Client: My target is a hemerythrin-like domain-containing protein from an unclassified Nitrospirota bacterium: MSAQIQWNDVLASGSSDIDTQHKELFQRINSLLATFDKGSFDRQEVSKVIQFLAEYVVFHFGNEENYMTKYGYSSTSQHKAQHEQFVKTFGKLKERMMLEGVNPQLAEETRQLVVDWLINHIKYSDRALGMFLKLKM

My starting design is an 83-residue minibinder: MKELFEKLKKLLSKKKLSKKDLKKIEKILIELLKKMDKGSAKYLIIYFVARDIDAESKDGYSSFFIDFIRKVLEDIVKFYLSQ

Predicted complex (target, then binder):
């Protein structure tokens, strides 16, 4: 069961700013998963938790994009496209939850699209950015 | 070391990286580690990438992983060959 995700130092990017934000993202993802695992689909509770996660994701992506611009990251366009795709997909899921409420199918779609994708993005794309910043700084 | 980075650059220029290509990359990285200063940022990055190639080989290489390898190693090659 992948109900919770755990930070470990293998995920470290080498940038303390980015790593701190990744740890906070893991906490907020775990809060969302906990609402799904309880079987609690209280529309207001889920809405608060998913908005809490969404706001931090936007903040985190913006911070990374500022770093990419400041230091001329070679893969800026590709990385920004990944951010844009996630924001678009996540926004559609959030809208469906607000209009329809959460059911087991929507919870599973959210888990796959939010948790699995975002964790892979942190594990690979953000680590690549952090390693680049380590070479520049 | 320049020869190893040129080999790496050539492999990274391929449109698609196969499992065989990643194993060749891993071997090049291991040879680079023998020649590099163990305290440098470049050493640590190459060390982690080589370790990850080995660890990920058991489950197959995801597109996320291949993209990661390409991004990181292209930057290292660029930094080395531009000096």
């Amino acid at each position: 069961m992948s109900a919770q995700i755990q930070w470990n130092d293998v995920l470290a990017s080498g940038s303390s700013d980015i790593d701190t934000q990744h740890k906070e993202l893991f906490q907020r993802i775990n809060s969302l998963l906990a609402t799904f695992d309880k079987g609690s689909f209280d529309r207001q509770e889920v809405s608060k938790v998913i908005q809490f996660l969404a706001e931090y994701v936007v903040f985190h992506f913006g911070n990374e994009e500022n770093y990419m611009t400041k230091y001329g990251y070679s893969s800026t366009s590709q990385h920004k496209a990944q951010h844009e795709q996630f924001v678009k997909t996540f926004g559609k899921l959030k809208e469906r939850m607000m209009l329809e409420g959460v059911n087991p199918q929507l919870a599973e779609e959210t888990r796959q699209l939010v948790v699995d994708w975002l964790i892979n993005h942190i594990k690979y794309s953000d680590r690549a950015l952090g390693m680049f910043l380590k070479l520049k700084m | 070391m320049k020869e190893l980075f040129e080999k790496l650059k050539k492999l990274l220029s391929k449109k698609k990286l196969s499992k065989k290509d990643l194993k060749k990359i891993e071997k090049i990285l291991i040879e680079l580690l023998k020649k590099m200063d163990k305290g440098s940022a470049k050493y640590l990055i190459i060390y982690f990438v080589a370790r990850d190639i080995d660890a990920e080989s058991k489950d197959g290489y995801s597109s996320f992983f291949i993209d990661f390898i390409r991004k990181v190693l292209e930057d290292i090659v660029k930094f080395y060959l531009s000096q």

How does it sit?

Consultant: The structures and changes in binding here all come from computation, not measurement. The binder lays its third and fourth helices against a largely helical patch. Its Phe64, Phe65 and Phe68 gather around the target's Tyr124, while Ile45, Val72 and Phe79 cover the target's Met131, Phe132 and Leu135 between them. The binder's Asp52 and Glu56 form salt bridges to the target's Arg127 and Lys123, respectively.

Client: The first step mutates binder lysine 71, which rests against the target's Ser75, Gln78 and Ala128, to glutamine. Sort its prediction: stronger binder, weaker binder or no change?

Consultant: Stronger binder. Gln71 still touches the target's Ser75 and now hydrogen-bonds to its Gln78, so a neutral amide seems to suit this polar edge. This becomes the reference, the best design so far, on which the next step builds.

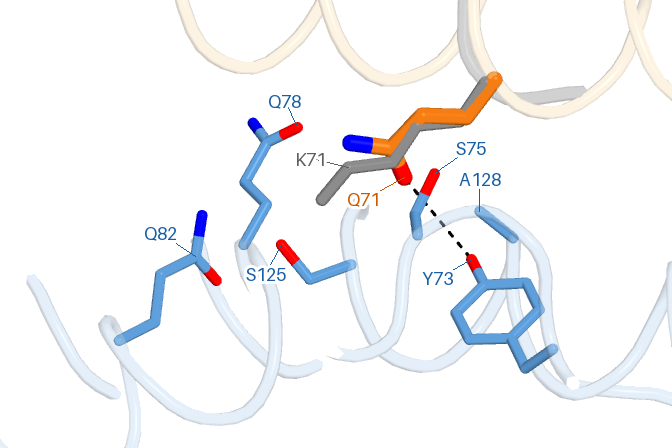
Lysine 71 to glutamine near the target's Ser75, Gln78 and Ala128, with the old side chain gray, the new one orange and target residues blue. Throughout, dashed lines are the polar contacts of just the one model drawn; the text counts only contacts that most of the models share.

Client: Phenylalanine 48 only grazes the target's Met131. Which way does predicted affinity move with lysine there?

Consultant: Upward. Lys48 packs against that methionine, probably because its flexible hydrocarbon stem can settle where a rigid ring cannot. The mutation joins the reference.

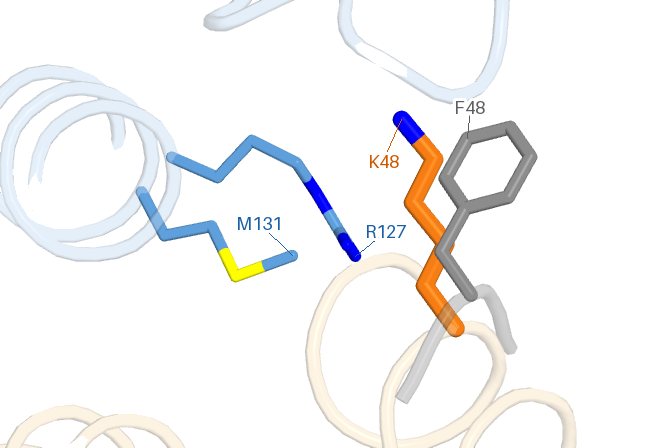
Phenylalanine 48 to lysine, beside the target's Arg127 and Met131.

Client: Valine 72 contacts the target's Ala128 and Met131, and aspartate 75 hydrogen-bonds to its Ser74. True or false: valine 72 to isoleucine with aspartate 75 to serine favors predicted binding.

Consultant: False; it strongly disfavors it, and no reliable pose emerges. Isoleucine may crowd the interface, or serine may be too short for the hydrogen bond, but the pair hides which matters.

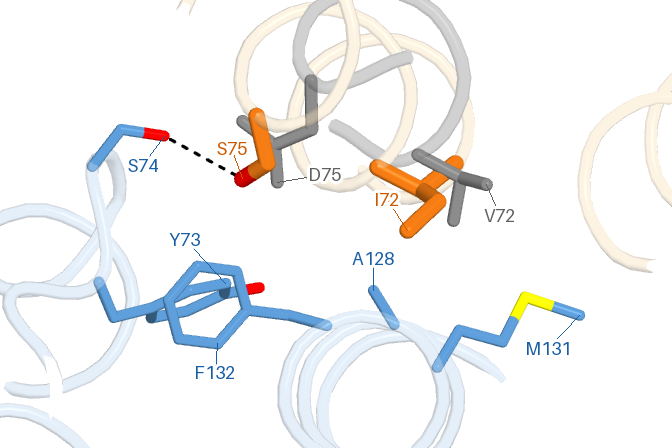
Valine 72 to isoleucine and aspartate 75 to serine, near the target's Ser74, Ala128 and Met131.

Client: Next come serine 62 to phenylalanine, in a loop skimming the target's Tyr124, and aspartate 75, partner of its Ser74, to asparagine. Is this predicted to bind worse than the reference?

Consultant: Yes, worse. Asn75 keeps the hydrogen bond, and Phe62 finds no lasting contact. The lost charge or the unused ring could be responsible.

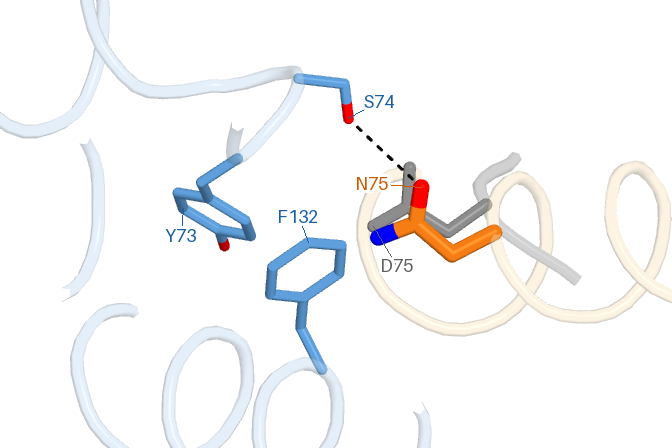
Aspartate 75 to asparagine, by the target's Tyr73, Ser74 and Phe132.

Client: Phenylalanine 68 lies against the target's Tyr124, Arg127, Ala128 and Met131. Does mutating it to methionine give the target a stronger partner?

Consultant: No, a much weaker one is predicted. Met68 reaches only the target's Tyr124 and Ala128. A broad ring apparently fills this site in a way that a slender hydrophobic chain cannot.

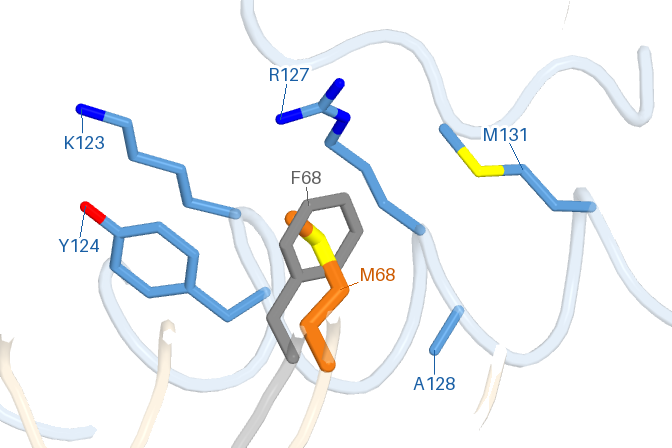
Phenylalanine 68 to methionine, among the target's Tyr124, Arg127, Ala128 and Met131.

Client: Phenylalanine 79 leans on the target's Leu135 and Lys136. Where does the prediction put leucine: stronger, weaker or unchanged?

Consultant: Essentially unchanged. Leu79 retains only the target's Leu135, suggesting that the lysine contact adds little. The reference keeps phenylalanine.

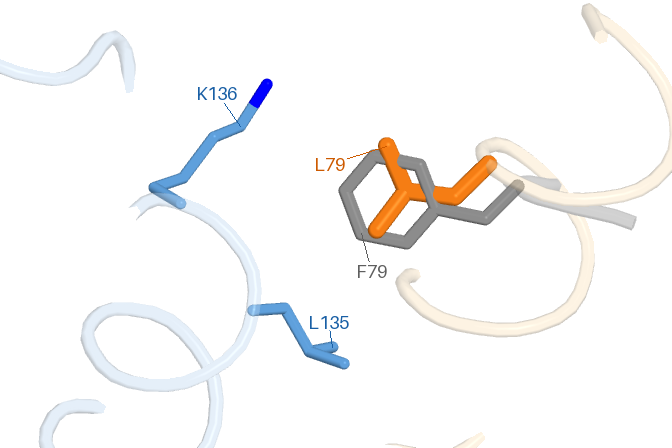
Phenylalanine 79 to leucine, beside the target's Leu135 and Lys136.

Client: Take phenylalanine 68 to glutamate with aspartate 75 to asparagine, at the contacts with the target's Tyr124-to-Met131 stretch and its Ser74. Which way does modelled affinity go?

Consultant: Downward, and the binder docks differently. Glu68 ends up near the target's like-charged Asp17, while Asn75 touches the target's Phe59 and Asn63 and hydrogen-bonds to its Asn66. Replacing the central ring with a charge plausibly undoes the original fit, though both mutations may contribute.

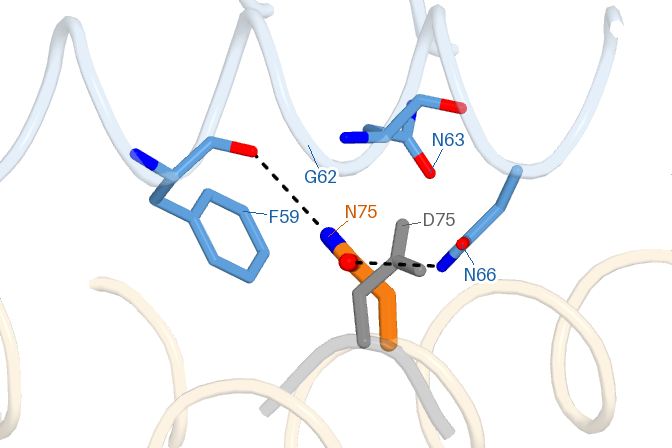
Aspartate 75 to asparagine near the target's Phe59, Asn63 and Asn66, with the old binder laid onto the new pose.

Client: Isoleucine 45 covers the target's Met131 and Leu135, and phenylalanine 68 spans its Tyr124 to Met131. True or false: mutating both to arginine favors predicted binding.

Consultant: False; it falls sharply, leaving no trustworthy pose. Two positive charges probably sit badly on a hydrophobic patch bordered by the target's Arg127.

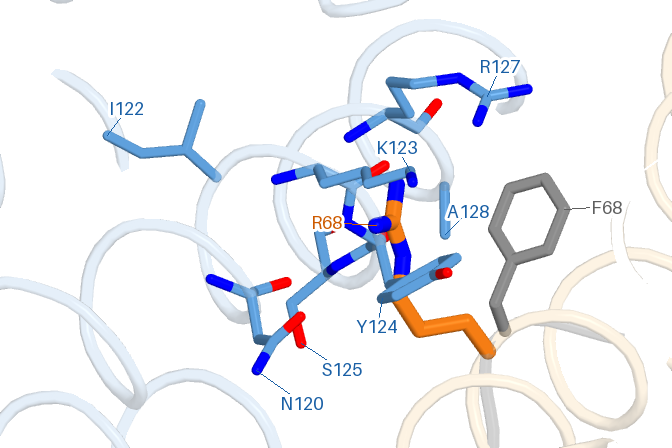
Phenylalanine 68 to arginine near the target's Tyr124, Arg127 and Ala128, with the variant laid onto the earlier pose.

Client: Is phenylalanine 79 to isoleucine, against the target's Leu135 and Lys136, predicted to be worse?

Consultant: No, about equivalent. Like leucine, Ile79 holds only the target's Leu135, so an aromatic ring seems optional here. The reference stands.

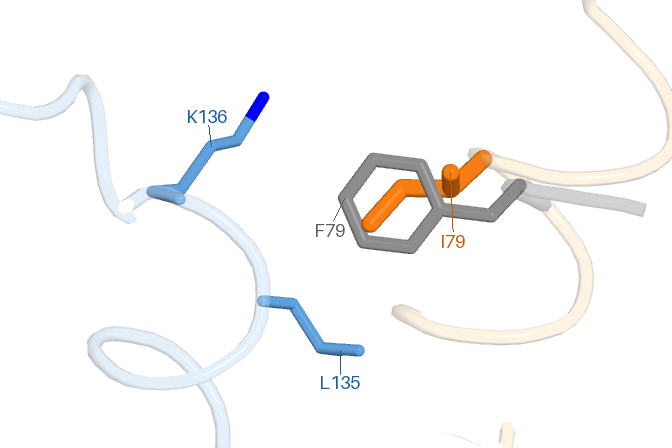
Phenylalanine 79 to isoleucine, beside the target's Leu135 and Lys136.

Client: Isoleucine 76 brushes the target's Leu135, and phenylalanine 79 meets its Leu135 and Lys136. Do isoleucine 76 to tyrosine and phenylalanine 79 to leucine make a stronger partner?

Consultant: No, a far weaker one in the prediction. Tyr76 presses on the target's Leu135, while Leu79 loses steady contact. Since Leu79 alone is tolerated, the tyrosine is the likely cause, perhaps by displacing its neighbour or disturbing the binder's own packing.

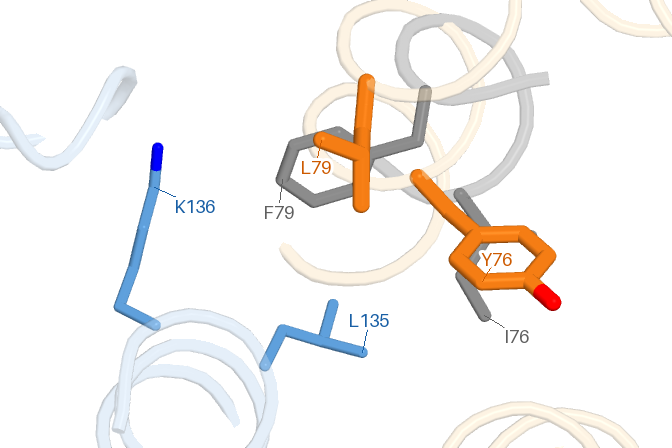
Isoleucine 76 to tyrosine and phenylalanine 79 to leucine, by the target's Leu135 and Lys136.

Client: Glutamate 56 forms a salt bridge with the target's Lys123 and hydrogen-bonds to its Tyr124. Sort the prediction for arginine there: stronger, weaker or no change?

Consultant: Weaker. Arg56 makes neither interaction and puts a positive charge near that lysine, which probably repels it.

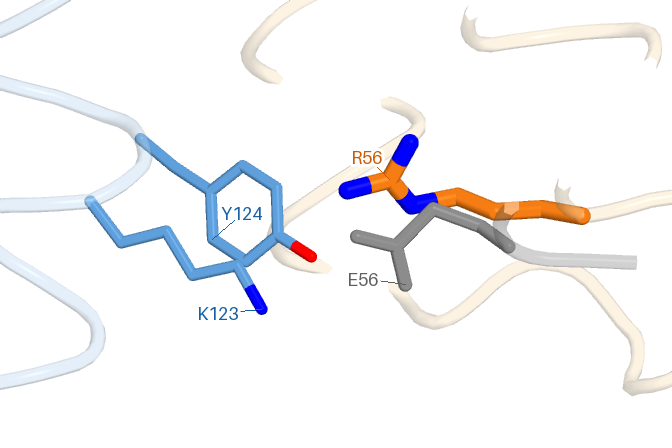
Glutamate 56 to arginine, near the target's Lys123 and Tyr124.

Client: Phenylalanine 65 rests on the target's Tyr124. Where does predicted affinity go with tryptophan?

Consultant: Steeply downward, with no dependable pose. The larger double ring may not fit, although there are no contacts to confirm that.

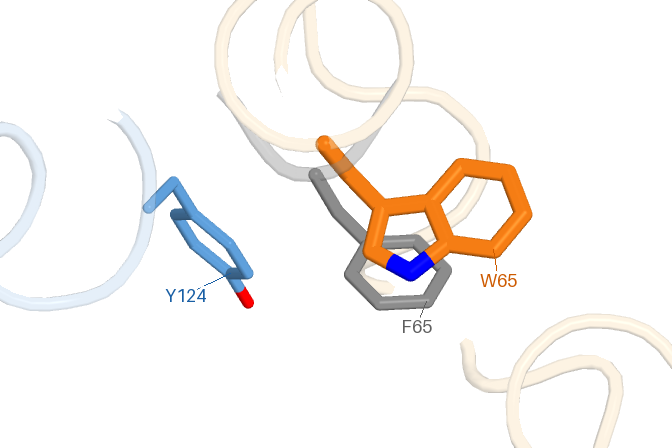
Phenylalanine 65 to tryptophan, beside the target's Tyr124.

Client: Consider isoleucine 76 to serine and phenylalanine 79 to tryptophan, where the first skims the target's Leu135 and the second meets its Leu135 and Lys136. True or false: predicted binding benefits.

Consultant: False; it suffers badly. The pose shifts, and neither new residue stays in contact. Serine may remove hydrophobic support, or tryptophan may be too bulky.

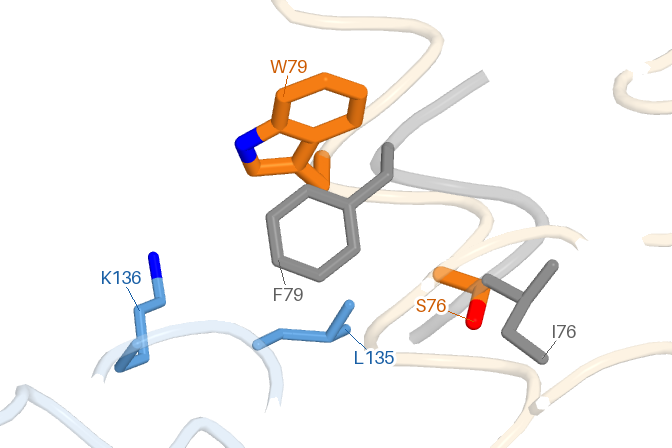
Isoleucine 76 to serine and phenylalanine 79 to tryptophan, by the target's Leu135 and Lys136.

Client: At that same contact with the target's Leu135 and Lys136, is phenylalanine 79 to methionine predicted to be worse?

Consultant: No, roughly equivalent. Met79 touches both and also the target's Phe132, yet gains nothing overall. This position seems content with several hydrophobic shapes, and the reference stays.

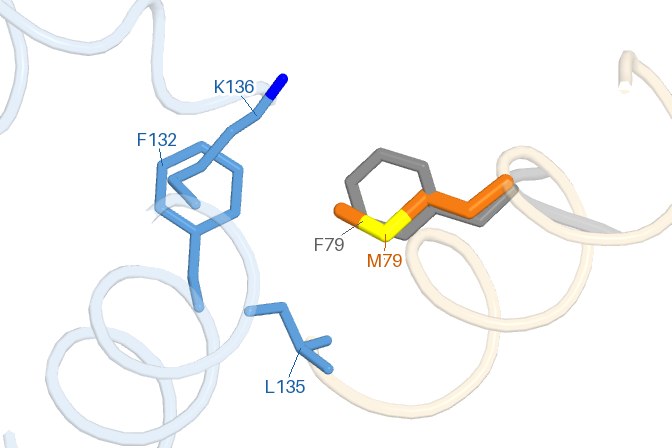
Phenylalanine 79 to methionine, near the target's Phe132, Leu135 and Lys136.

Client: Does mutating glutamate 56, partner of the target's Lys123 and Tyr124, to aspartate yield a stronger binder?

Consultant: No, a comparable one is predicted, so glutamate remains. Asp56 loses the salt bridge and hardly reaches the tyrosine, while binder Asp67 hydrogen-bonds to the target's Gln78. The bridge looks dispensable, suggesting that arginine's problem is mainly its positive charge.

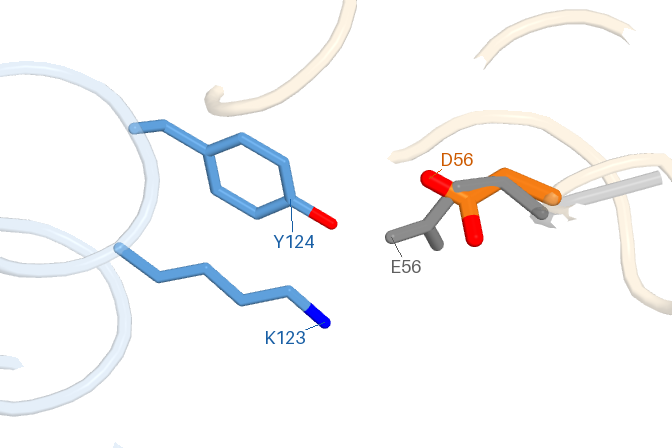
Glutamate 56 to aspartate, near the target's Lys123 and Tyr124.

Client: Lysine 24 has no regular target contact, while phenylalanine 64 touches the target's Trp117, Asn120 and Tyr124. Sort lysine 24 to glutamate with phenylalanine 64 to asparagine: predicted stronger, weaker or unchanged?

Consultant: Stronger, and both enter the reference. Glu24 also stays clear of the target, and Asn64 touches only its Tyr124. The contacts don't explain the gain, and neither mutation can be credited alone.

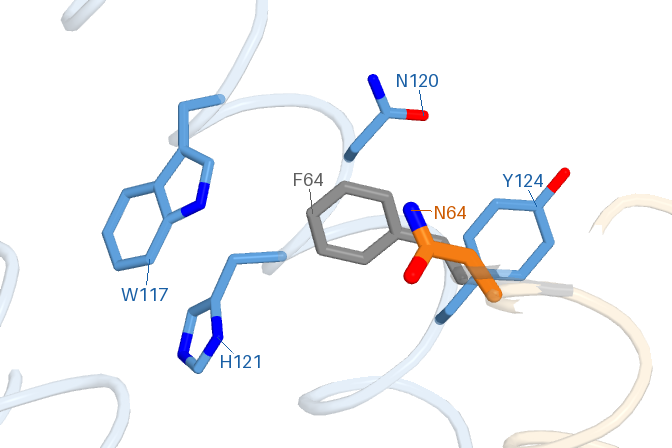
Phenylalanine 64 to asparagine, near the target's Trp117, Asn120 and Tyr124.

Client: Aspartate 52 pairs with the target's Arg127, and valine 72 sits against its Ala128 and Met131. Which way do aspartate 52 to glutamate and valine 72 to alanine move modelled affinity?

Consultant: Upward, so both are kept. Glu52 preserves the salt bridge, Ala72 makes only light contact, and binder Glu74 now touches the target's Ser74 and hydrogen-bonds to its Ser75. Against that, binder Glu56 loses its salt bridge and Lys48 nears the target's like-charged Arg127. A longer acid and a smaller side chain may together let the helices reseat.

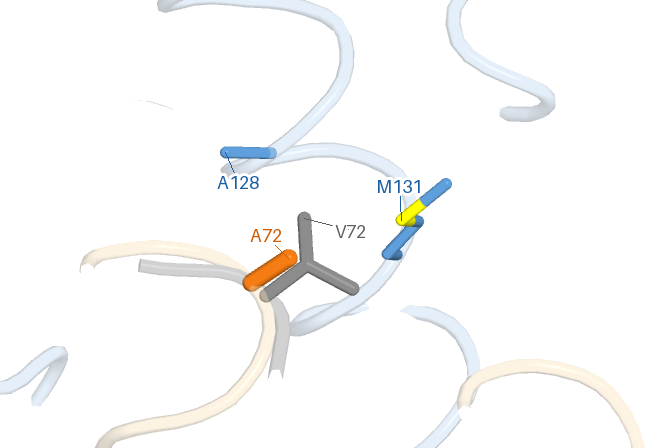
Valine 72 to alanine, facing the target's Ala128 and Met131.

Client: Phenylalanine 65 lies on the target's Tyr124, and alanine 72 grazes its Ala128 and Met131. True or false: phenylalanine 65 to leucine with alanine 72 to glycine favors predicted binding.

Consultant: False; it strongly disfavors it. Leu65 scarcely reaches the tyrosine, and Gly72 remains in light contact. Lost aromatic packing, a helix loosened by glycine, or both may outweigh the hydrogen bonds gained elsewhere.

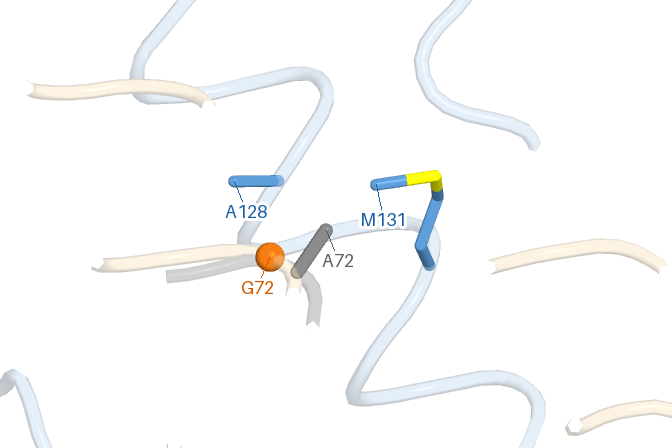
Alanine 72 to glycine, facing the target's Ala128 and Met131.

Client: Which design comes out best?

Consultant: The one carrying Glu24, Lys48, Glu52, Asn64, Gln71 and Ala72, which has a confidently modelled interface and is predicted to bind far better than the start: MKELFEKLKKLLSKKKLSKKDLKEIEKILIELLKKMDKGSAKYLIIYKVAREIDAESKDGYSSNFIDFIRQALEDIVKFYLSQ

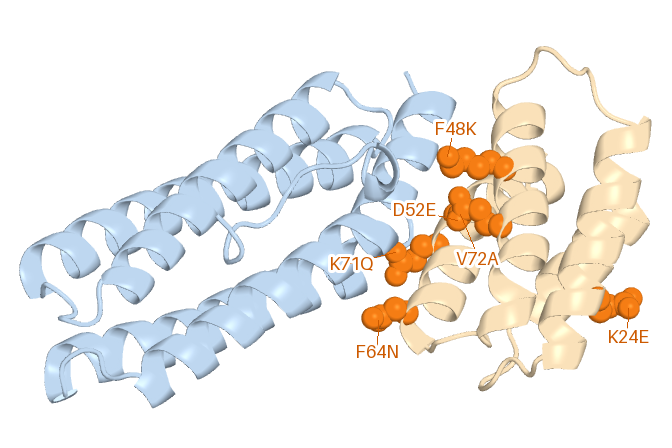
The final complex, with the target pale blue, the binder pale orange and side chains that differ from the start as orange spheres.

Client: What does this target want from a binder?

Consultant: The predictions favor a hydrophobic centre with polar edges. Binder Phe68 spans the target's Tyr124, Arg127, Ala128 and Met131, with Phe65 also on the tyrosine, and Ile45 and Ile76 cover the target's Leu135. Lysine suits binder position 48, against the target's Met131, while position 79 accepts phenylalanine, leucine, isoleucine or methionine.

At the edges, they favor an acid at binder position 52 for the target's Arg127, glutamine at 71, and Glu74 and Asp75 for the target's Ser75 and Ser74. Alanine at binder position 72 and asparagine at 64 belong to the best design, though each is seen only alongside another mutation.

They argue against replacing Phe68, enlarging Phe65 or putting a positive charge at 56. Less certainly, because the evidence comes from paired mutations, they also disfavor charge at 45, tyrosine or serine at 76, isoleucine or glycine at 72, and losing the acid at 75.